Substitutions in a minibinder against archaeal ribosomal protein eL8

The target was the large ribosomal subunit protein eL8 from Archaea.

Target sequence: MTPELSFFVKFKTPPELANATIEIVKMARETGKIRKGVNEVIKSIERGQAKLVVIAENVDPPEIVAFLPALCEEKKIPYIYVPKKEDLGRAAGLEVSASSVSIIDVGEAKTYFEEILKQLETIKRQVSVK

Starting binder sequence: GRVLSEEMRREILEFARRMWRVLKRQGFTIEQFRRLFMIYLEVVYGPDPDYEEMIEEFEEILDELEAEDAQ

In silico complex, binder last:
């Protein structure tokens, strides 16, 4: 049974884009800089360090993670979703799942990062035009 | 923790008002907002005993505005 999108998922991320996002998290971890866990992600947003915030869709209960989309919109930080916290945790180099990750320095992932942001803008424009 | 100036207090309350507008439309209750905003304040500014008073003040203002909207 596939669960419906959680209420904090403001837009649907195509599977290809979610997979690309997982890959740039791995690349940024290896050649750049990331923050892992919701408290560190919040700090990186507030400090203006976050270039992209990645949020897992399958967090239940979602409480503090649900705050992230609104915070990102307020601070004008791009954010995107991936389906599973387990995949996000693995990409971030953790032995446990991760509800969110922020990319601070894209490292060698710059081209991929720019492509992801371009596609993200297209998706957000489609959602905003109701 | 940090000592909150009057300027910081004002900025925090304005931010809380903006965040509540967004989160209320997403189905949050005021109680959920209180918990999440307290966590946010502790993460960003560190623990401070004044946060509870600030949030209570904010909730009273929001309750008043919501009562006006219900008319």
């Amino acid at each position: 049974m596939t669960p419906e999108l959680s209420f904090f998922v403001k837009f649907k991320t195509p599977p290809e884009l979610a997979n690309a996002t997982i890959e740039i998290v791995k690349m940024a971890r290896e050649t750049g800089k990331i923050r892992k866990g919701v408290n560190e992600v919040i700090k990186s947003i507030e400090r203006g360090q976050a270039k992209l915030v990645v949020i897992a869709e399958n967090v239940d209960p979602p409480e503090i993670v649900a705050f992230l989309p609104a915070l990102c919109e307020e601070k004008k930080i791009p954010y995107i979703y991936v389906p599973k916290k387990e995949d996000l945790g693995r990409a971030a180099g953790l032995e446990v799942s991760a509800s969110s990750v922020s990319i601070i320095d894209v490292g060698e992932a710059k081209t991929y990062f720019e492509e992801i942001l371009k596609q993200l803008e297209t998706i957000k424009r489609q959602v905003s035009v109701k | 923790g940090r000592v909150l100036s009057e300027e910081m207090r004002r900025e925090i309350l304005e931010f809380a008002r903006r965040m509540w507008r967004v989160l209320k439309r997403q189905g949050f209750t005021i109680e959920q907002f209180r918990r999440l905003f307290m966590i946010y304040l502790e993460v960003v500014y560190g623990p401070d005993p004044d946060y509870e008073e600030m949030i209570e003040e904010f909730e009273e203002i929001l309750d008043e505005l919501e009562a006006e909207d219900a008319q």

All structures and binding outcomes described here were predicted by computation, and none was measured.

Trial 1. The starting design, as the first parent, received p.Ile39Thr and p.Tyr40Arg in its second helix. Ile39 had rested on target Ile64, while Tyr40 had lain against target Ile42, Phe67 and Leu71 and hydrogen-bonded to target Glu46. Predicted binding was reduced, and the variant could not be placed reliably. Both substitutions put more polar side chains against a largely hydrophobic surface, which probably outweighed any attraction between arginine and Glu46.

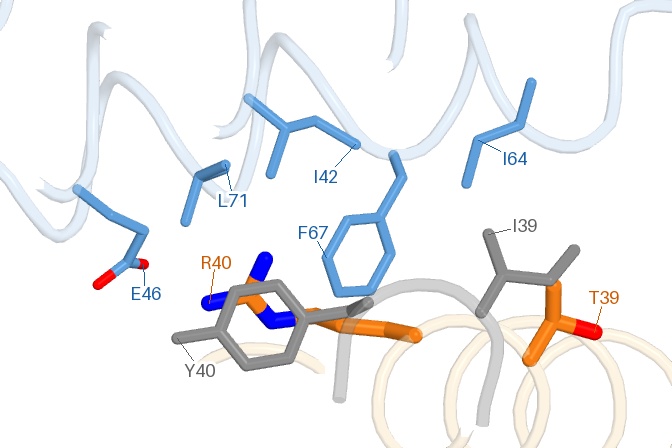
Substitutions p.Tyr40Arg and p.Ile39Thr are overlaid on the parent's pose near target Ile42, Glu46, Ile64, Phe67 and Leu71, with old side chains gray, new ones orange and target residues blue. Each close-up shows one of several predicted models, with close polar atoms joined by dashes; only those that persist from model to model count as bonds in the text.

Trial 2. Binder Gln26, which touched target Lys10 from the first helix, and Leu36, which touched target Ile64 from the second, underwent p.Gln26Glu and p.Leu36Lys. Predicted binding was essentially unchanged, so the parent stayed. Glu26 formed a salt bridge with Lys10 and reached target Phe7, and Lys36 still met Ile64, presumably through its methylene groups. Binder Leu23 and Ile39 lost their contacts with target Ala70 and Ile64 respectively, which may have offset the new charge pair.

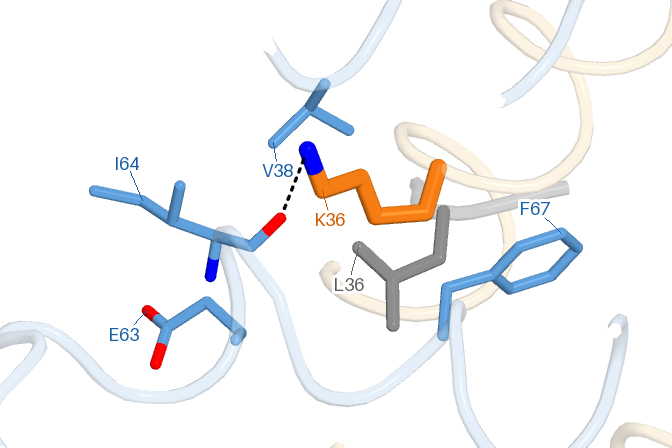
The p.Leu36Lys site is shown with target Val38, Glu63, Ile64 and Phe67.

Trial 3. This trial combined p.Arg18Met, p.Gln26Asn, p.Phe28Ile and p.Leu36Phe. In the parent, Arg18 formed a salt bridge with target Glu74, Gln26 touched target Lys10, the loop residue Phe28 covered target Phe7 and Ala66, and Leu36 met target Ile64. The combination reduced predicted binding and gave no dependable complex. Methionine could not preserve the salt bridge, a plausible cost, although the other three changes may also have contributed.

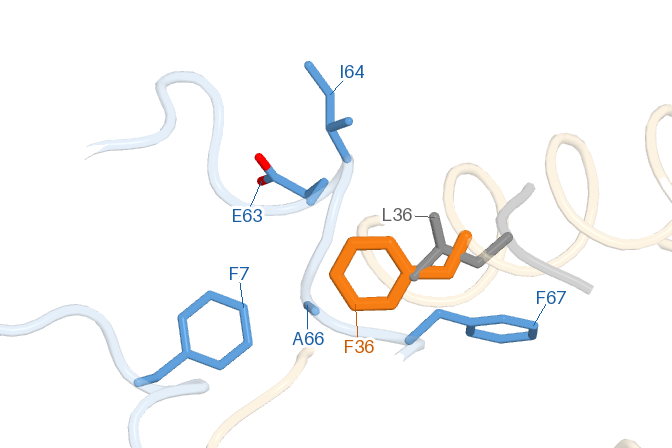
Target Phe7, Glu63, Ile64, Ala66 and Phe67 are drawn around p.Leu36Phe.

Trial 4. The substitutions p.Arg18Glu, p.Met19Arg and p.Tyr40Val altered the binder's salt bridge to target Glu74, its methionine on target Phe67, Ala70 and Leu71, and its tyrosine spanning target Ile42, Glu46, Phe67 and Leu71. Predicted binding was reduced, with the binder's position left uncertain. Each change had a likely cost: Glu18 would face a like charge, Arg19 would bring charge to a nonpolar patch, and Val40 lacked tyrosine's reach and hydroxyl.

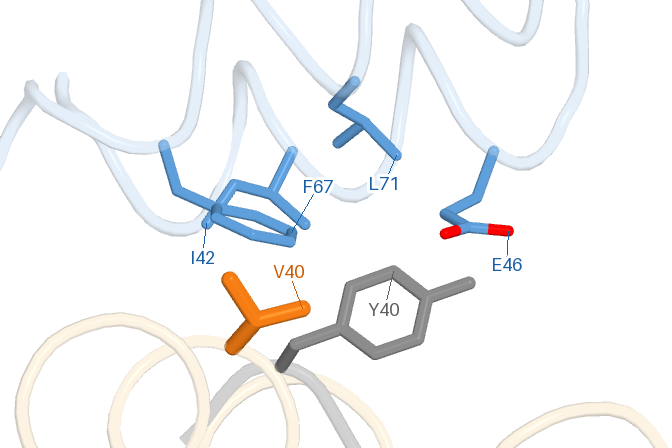
The p.Tyr40Val site appears beside target Ile42, Glu46, Phe67 and Leu71.

Trial 5. Next came p.Phe15Leu, p.Arg18Gln, p.Met19Ile and p.Leu36Arg. Binder Phe15 and Arg18 had both engaged target Glu74, Met19 had lain on target Phe67, Ala70 and Leu71, and Leu36 on target Ile64. Here predicted binding was reduced, and no trustworthy pose emerged. Although the replacements at 15 and 19 were hydrophobic, their shapes differed, and neutral Gln18 gave up the salt bridge. The effects could not be separated.

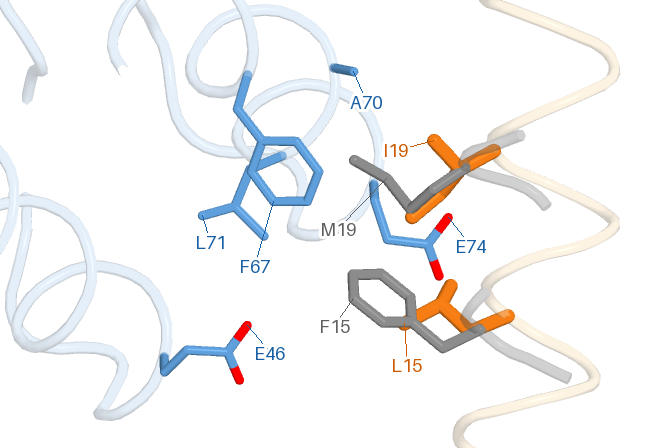
Substitutions p.Met19Ile and p.Phe15Leu are laid onto the parent's pose by target Phe67, Ala70, Leu71 and Glu74.

Trial 6. The parent received p.Arg9Ser, p.Met19Ala, p.Val22Lys and p.Val43Ile. Arg9 had no steady target contact, Met19 covered target Phe67, Ala70 and Leu71, Val22 grazed target Ala70, and Val43 sat against target Asn39, Ile42 and Lys43. Predicted binding was greatly improved, and this variant became the parent. Lys22 formed a salt bridge with target Glu73, and Ile43 kept valine's partners with a larger side chain. Ser9 stayed clear of the target and Ala19 only brushed Phe67, but binder Phe15 now reached that ring and binder Tyr45 hydrogen-bonded to target Glu46. These gains apparently outweighed the packing lost at binder positions 19, 23 and 40.

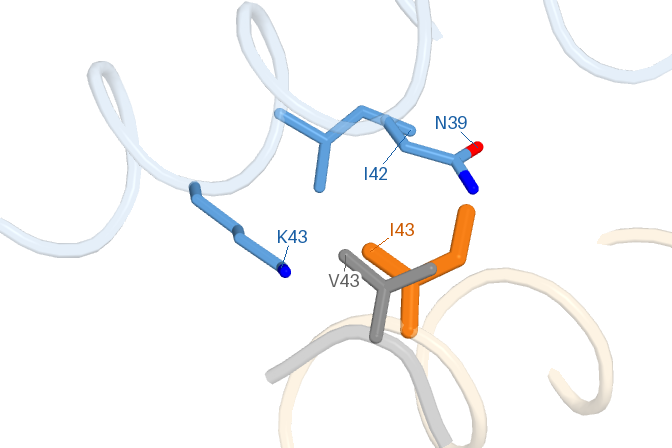
Target Asn39, Ile42 and Lys43 are shown around p.Val43Ile.

Trial 7. Two substitutions were made in the binder's second helix, p.Leu36Phe and p.Val44Pro. Leu36 had contacted target Ile64 and Phe67, and Val44 target Glu46. Predicted binding was sharply reduced, and the model found no settled arrangement. Proline lacks the backbone hydrogen that a helix uses for bonding and may have distorted this segment. The bulkier Phe36 might also have crowded its neighbours.

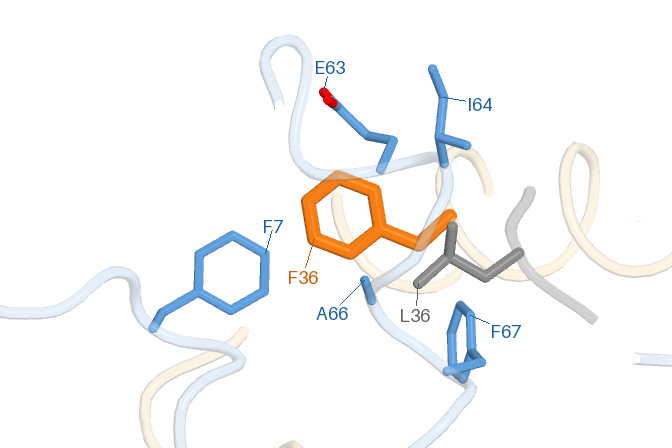
The p.Leu36Phe site is drawn with target Phe7, Glu63, Ile64, Ala66 and Phe67.

Trial 8. This variant carried p.Phe15Tyr, p.Arg18Lys and p.Phe37Leu. Phe15 had lain against target Phe67, Leu71 and Glu74, Arg18 had paired with Glu74, and Phe37 had met Phe67. Together they greatly reduced predicted binding, leaving no credible pose. Chemically similar residues were evidently not interchangeable as a set. Lysine may have missed arginine's geometry, leucine may have covered Phe67 less well, or the added hydroxyl may have fitted poorly.

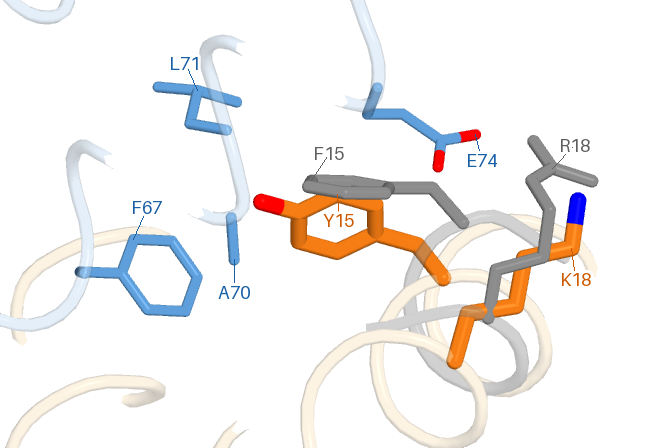
Substitutions p.Phe15Tyr and p.Arg18Lys appear with target Phe67, Ala70, Leu71 and Glu74.

Trial 9. The substitutions p.Leu23Met and p.Phe28Asn replaced a first-helix leucine that only skimmed target Phe67 and Ala70, and the loop phenylalanine lying on target Phe7 and Ala66. Predicted binding was greatly improved, and both were carried forward. Met23 settled on Phe67, whereas Asn28 made little contact with Phe7. Binder Gln26 gained contact with Phe7 and a hydrogen bond to the Ala66 backbone, and binder Lys22 reached Ala70, though the Tyr45 bond to target Glu46 disappeared. Flexible methionine and the smaller loop residue may together have let the first helix seat more closely.

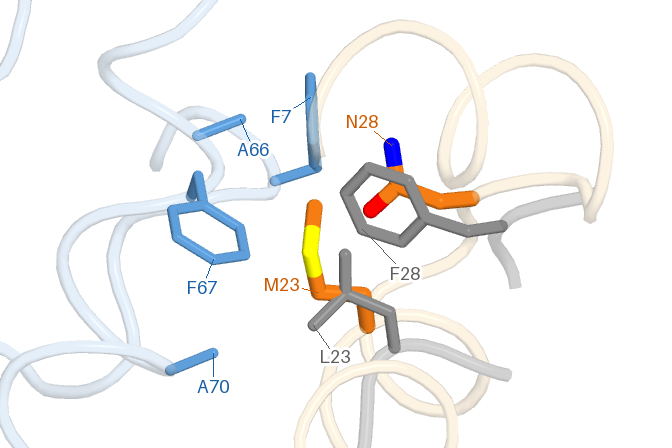
Target Phe7, Ala66, Phe67 and Ala70 are shown near p.Leu23Met and p.Phe28Asn.

Trial 10. The parent took p.Phe15Gln, p.Ala19Met and p.Ile39Leu. Phe15 had touched target Phe67, Leu71 and Glu74, Ala19 had scarcely reached target Phe67 and Ala70, and Ile39 had rested on target Ile64. With predicted binding improved, the variant became the new parent. The restored Met19 spanned Phe67, Ala70, Leu71 and Glu74, while Gln15 touched only Glu74 and Leu39 stayed on Ile64. Binder Met23 also gained Ala70, Leu36 gained Phe67, and Gln26 hydrogen-bonded to target Lys10. Methionine seemed to take over the hydrophobic patch from Phe15, leaving a polar residue beside the glutamate.

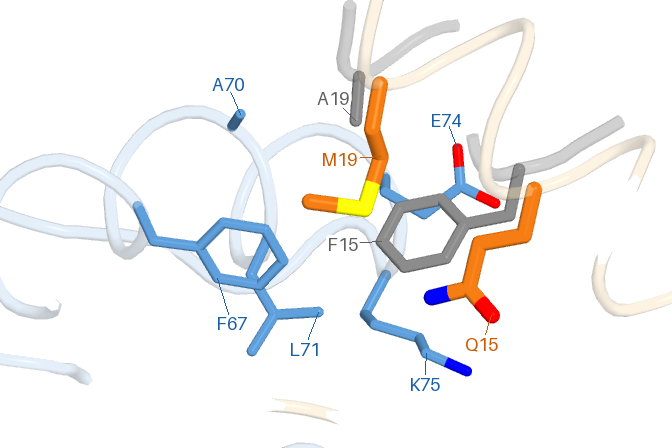
Substitutions p.Phe15Gln and p.Ala19Met are drawn with target Phe67, Ala70, Leu71, Glu74 and Lys75.

Trial 11. This trial paired p.Lys22Gln with p.Ile43Val. Lys22 had lain along target Ala70 and Glu73, and Ile43 against target Asn39, Ile42 and Lys43. Predicted binding was reduced. Both new residues kept the same partners, but binder Gln26 lost target Phe7 and its bond to the target Ala66 backbone. Removing a positive charge near Glu73 and a methyl group at 43 may have loosened the fit.

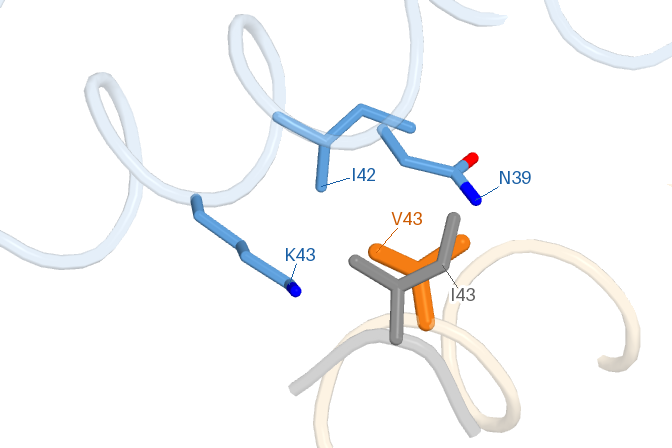
The p.Ile43Val site is shown against target Asn39, Ile42 and Lys43.

Trial 12. The second helix received p.Arg35Gln, p.Leu36Val and p.Tyr40His. Arg35 had no stable target partner, Leu36 met target Ile64 and Phe67, and Tyr40 bridged target Ile42, Glu46, Phe67 and Leu71. A large reduction in predicted binding followed. His40 kept Phe67 and the hydrogen bond to Glu46 but lost Ile42 and Leu71, while Val36 traded Ile64 for target Glu63. Gln35 made no steady contact, and binder Gln15 and Met23 lost target Glu74 and Ala70 respectively. The hydrogen bond apparently could not compensate for poorer hydrophobic coverage.

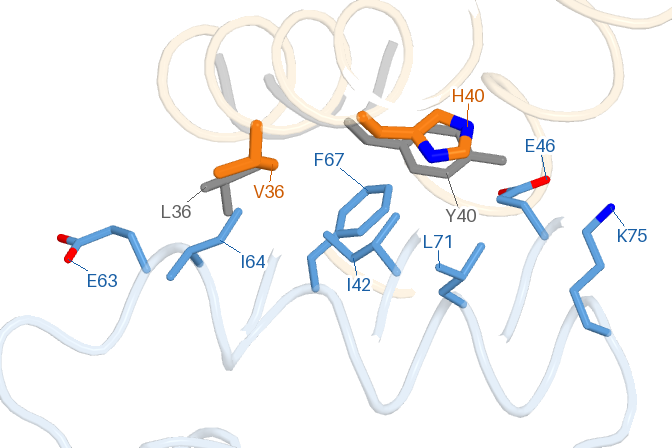
Substitutions p.Tyr40His and p.Leu36Val appear among target Ile42, Glu46, Glu63, Ile64, Phe67 and Leu71.

Trial 13. Here p.Gln15Val, p.Leu36Gln, p.Phe37Val and p.Ile43Gln were combined. Gln15 had touched target Glu74, Leu36 target Ile64 and Phe67, Phe37 that same ring, and Ile43 target Asn39, Ile42 and Lys43. Predicted binding was strongly reduced, and the complex could not be modelled with confidence. Making three hydrophobic contacts smaller or more polar probably weakened the second helix's binding face.

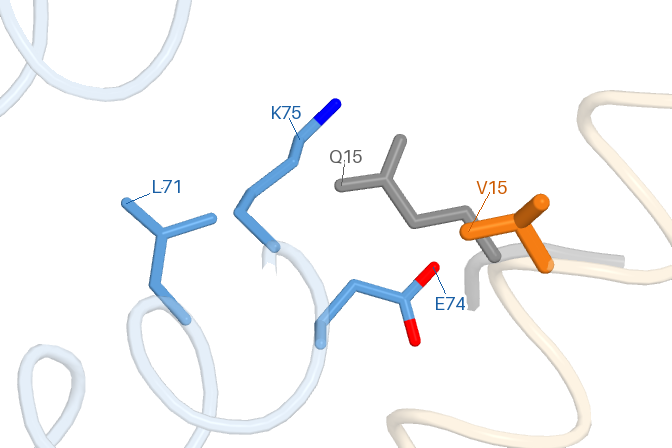
The p.Gln15Val substitution is overlaid on the parent's pose near target Leu71, Glu74 and Lys75.

Trial 14. The substitutions were p.Arg18Tyr, p.Asn28Tyr, p.Arg35Ser and p.Leu36Asp. Arg18 had paired with target Glu74, Asn28 had grazed target Phe7, Arg35 had lacked a steady partner, and Leu36 had covered target Ile64 and Phe67. They greatly reduced predicted binding and yielded no reliable placement. Likely costs were the lost salt bridge and a short, acidic Asp36 facing nonpolar residues near target Glu63.

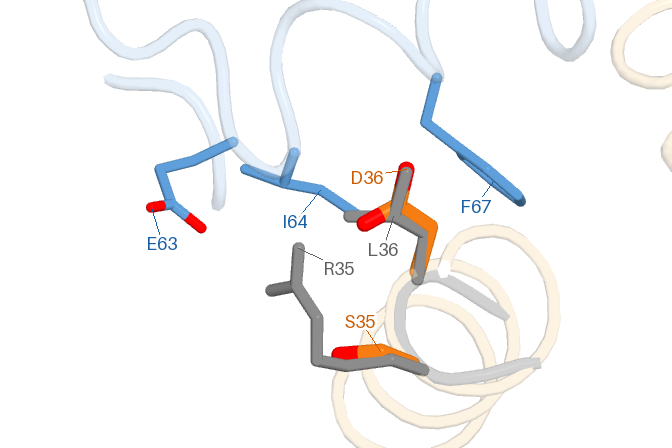
Substitutions p.Leu36Asp and p.Arg35Ser are laid onto the parent's pose beside target Glu63, Ile64 and Phe67.

Trial 15. This variant contained p.Gln26Met and p.Arg35Phe. Gln26 had contacted target Phe7 and Phe8 and hydrogen-bonded to target Lys10 and the Ala66 backbone, while Arg35 had no persistent contact. Predicted binding was much reduced. Met26 moved onto target Pro69, Ala70 and Glu73, still touching Lys10 and bonding to it through backbone. Binder Lys22 left Ala70 and paired with target Glu74, which binder Gln15 no longer touched. Phe35 found no steady partner. Without glutamine's amide as an anchor, the first helix probably shifted.

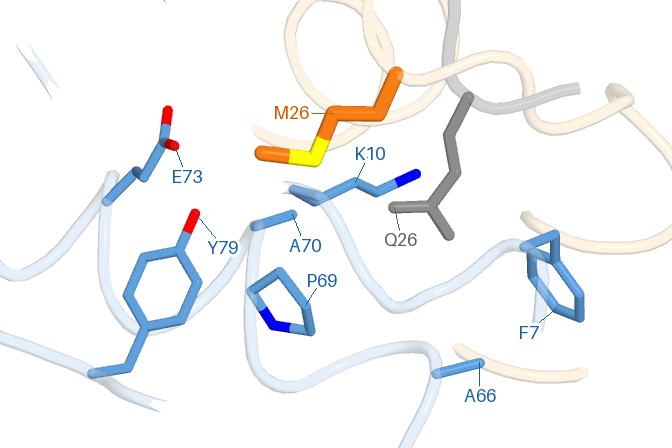
The p.Gln26Met site is shown with target Phe7, Lys10, Ala66, Pro69, Ala70 and Glu73.

Trial 16. The parent received p.Gln15Lys, p.Met19Ala and p.Arg35Phe. Gln15 had met target Glu74, Met19 had spanned target Phe67, Ala70, Leu71 and Glu74, and Arg35 had no regular partner. Predicted binding was greatly reduced, with no convincing pose. Ala19 had been accommodated in trial 6, but there Phe15 was available to cover Phe67 and Leu71. With neither large hydrophobic residue present, that patch was probably left underfilled.

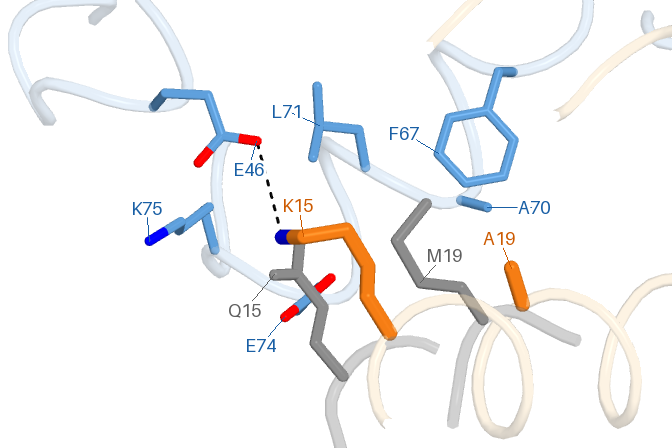
Substitutions p.Met19Ala and p.Gln15Lys are drawn near target Phe67, Ala70, Leu71, Glu74 and Lys75.

Trial 17. Next were p.Lys22Asn, p.Ile43Ala and p.Ile61Leu. Lys22 had contacted target Ala70 and Glu73, Ile43 target Asn39, Ile42 and Lys43, and third-helix Ile61 nothing consistently. The result was a large reduction in predicted binding. Asn22 hydrogen-bonded to Glu73 but lost Ala70, Ala43 hardly reached its partners, and Leu61 remained off the interface. Binder Gln26 again lost target Phe7 and the Ala66 backbone. Shortening 22 and 43 further than in trial 11 cost more, suggesting that reach mattered at one or both.

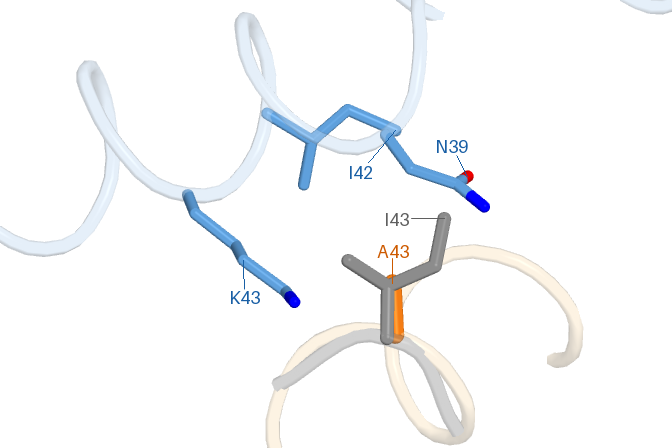
Target Asn39, Ile42 and Lys43 are drawn beside p.Ile43Ala.

Trial 18. This trial combined p.Met23Gln, p.Gln26Met, p.Glu31Lys and p.Met54Glu. Met23 had lain on target Phe67 and Ala70, and Gln26 had engaged target Phe7, Phe8, Lys10 and Ala66, while Glu31 and Met54 had no steady target contacts. Predicted binding was markedly reduced. Gln23 merely brushed Ala70, Met26 touched only Lys10, and binder Lys22 lost Ala70 and target Glu73, although binder Phe33 gained Phe67. Lys31 and Glu54 stayed off the interface. The exchange seemed to put polar and nonpolar side chains each where the other was better suited.

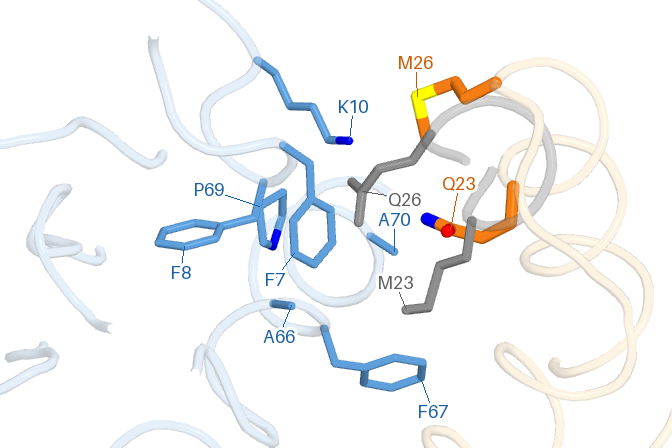
Substitutions p.Gln26Met and p.Met23Gln appear with target Phe7, Phe8, Lys10, Ala66, Phe67 and Ala70.

The best design overall came from trial 10, with a confidently modelled interface and predicted binding greatly improved over the start. It carried p.Arg9Ser, p.Phe15Gln, p.Val22Lys, p.Leu23Met, p.Phe28Asn, p.Ile39Leu and p.Val43Ile, with Met19 restored.

Final binder sequence: GRVLSEEMSREILEQARRMWRKMKRQGNTIEQFRRLFMLYLEIVYGPDPDYEEMIEEFEEILDELEAEDAQ

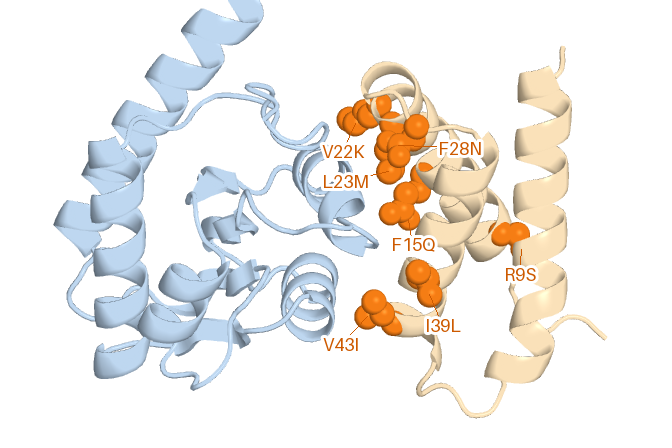
The final complex is shown with the target pale blue, the binder pale orange and the side chains that differ from the start as orange spheres.

Because substitutions always came in groups, preferences at single positions were inferences. The predictions favored hydrophobic coverage of target Ile64, Phe67, Ala70 and Leu71 by binder Met19, Met23, Leu36, Phe37 and Leu39. They favored Tyr40, which combined broad packing with a hydrogen bond to target Glu46, supported by Val44 on that glutamate and Ile43 against target Asn39, Ile42 and Lys43. Around this core, they favored long polar binder residues: Arg18 and Gln15 at target Glu74, Lys22 along target Ala70 and Glu73, and Gln26 bonding to target Lys10 and the Ala66 backbone. An aromatic residue was not required at binder 15 or 28 in this setting.

The predictions disfavored variants that replaced binder Arg18, Phe37 or Tyr40, shortened Lys22 and Ile43, put methionine at 26 or proline at 44, or left both 15 and 19 without a large hydrophobic side chain. Binder position 36 accommodated lysine alongside Glu26, but every other replacement there came with reduced predicted binding.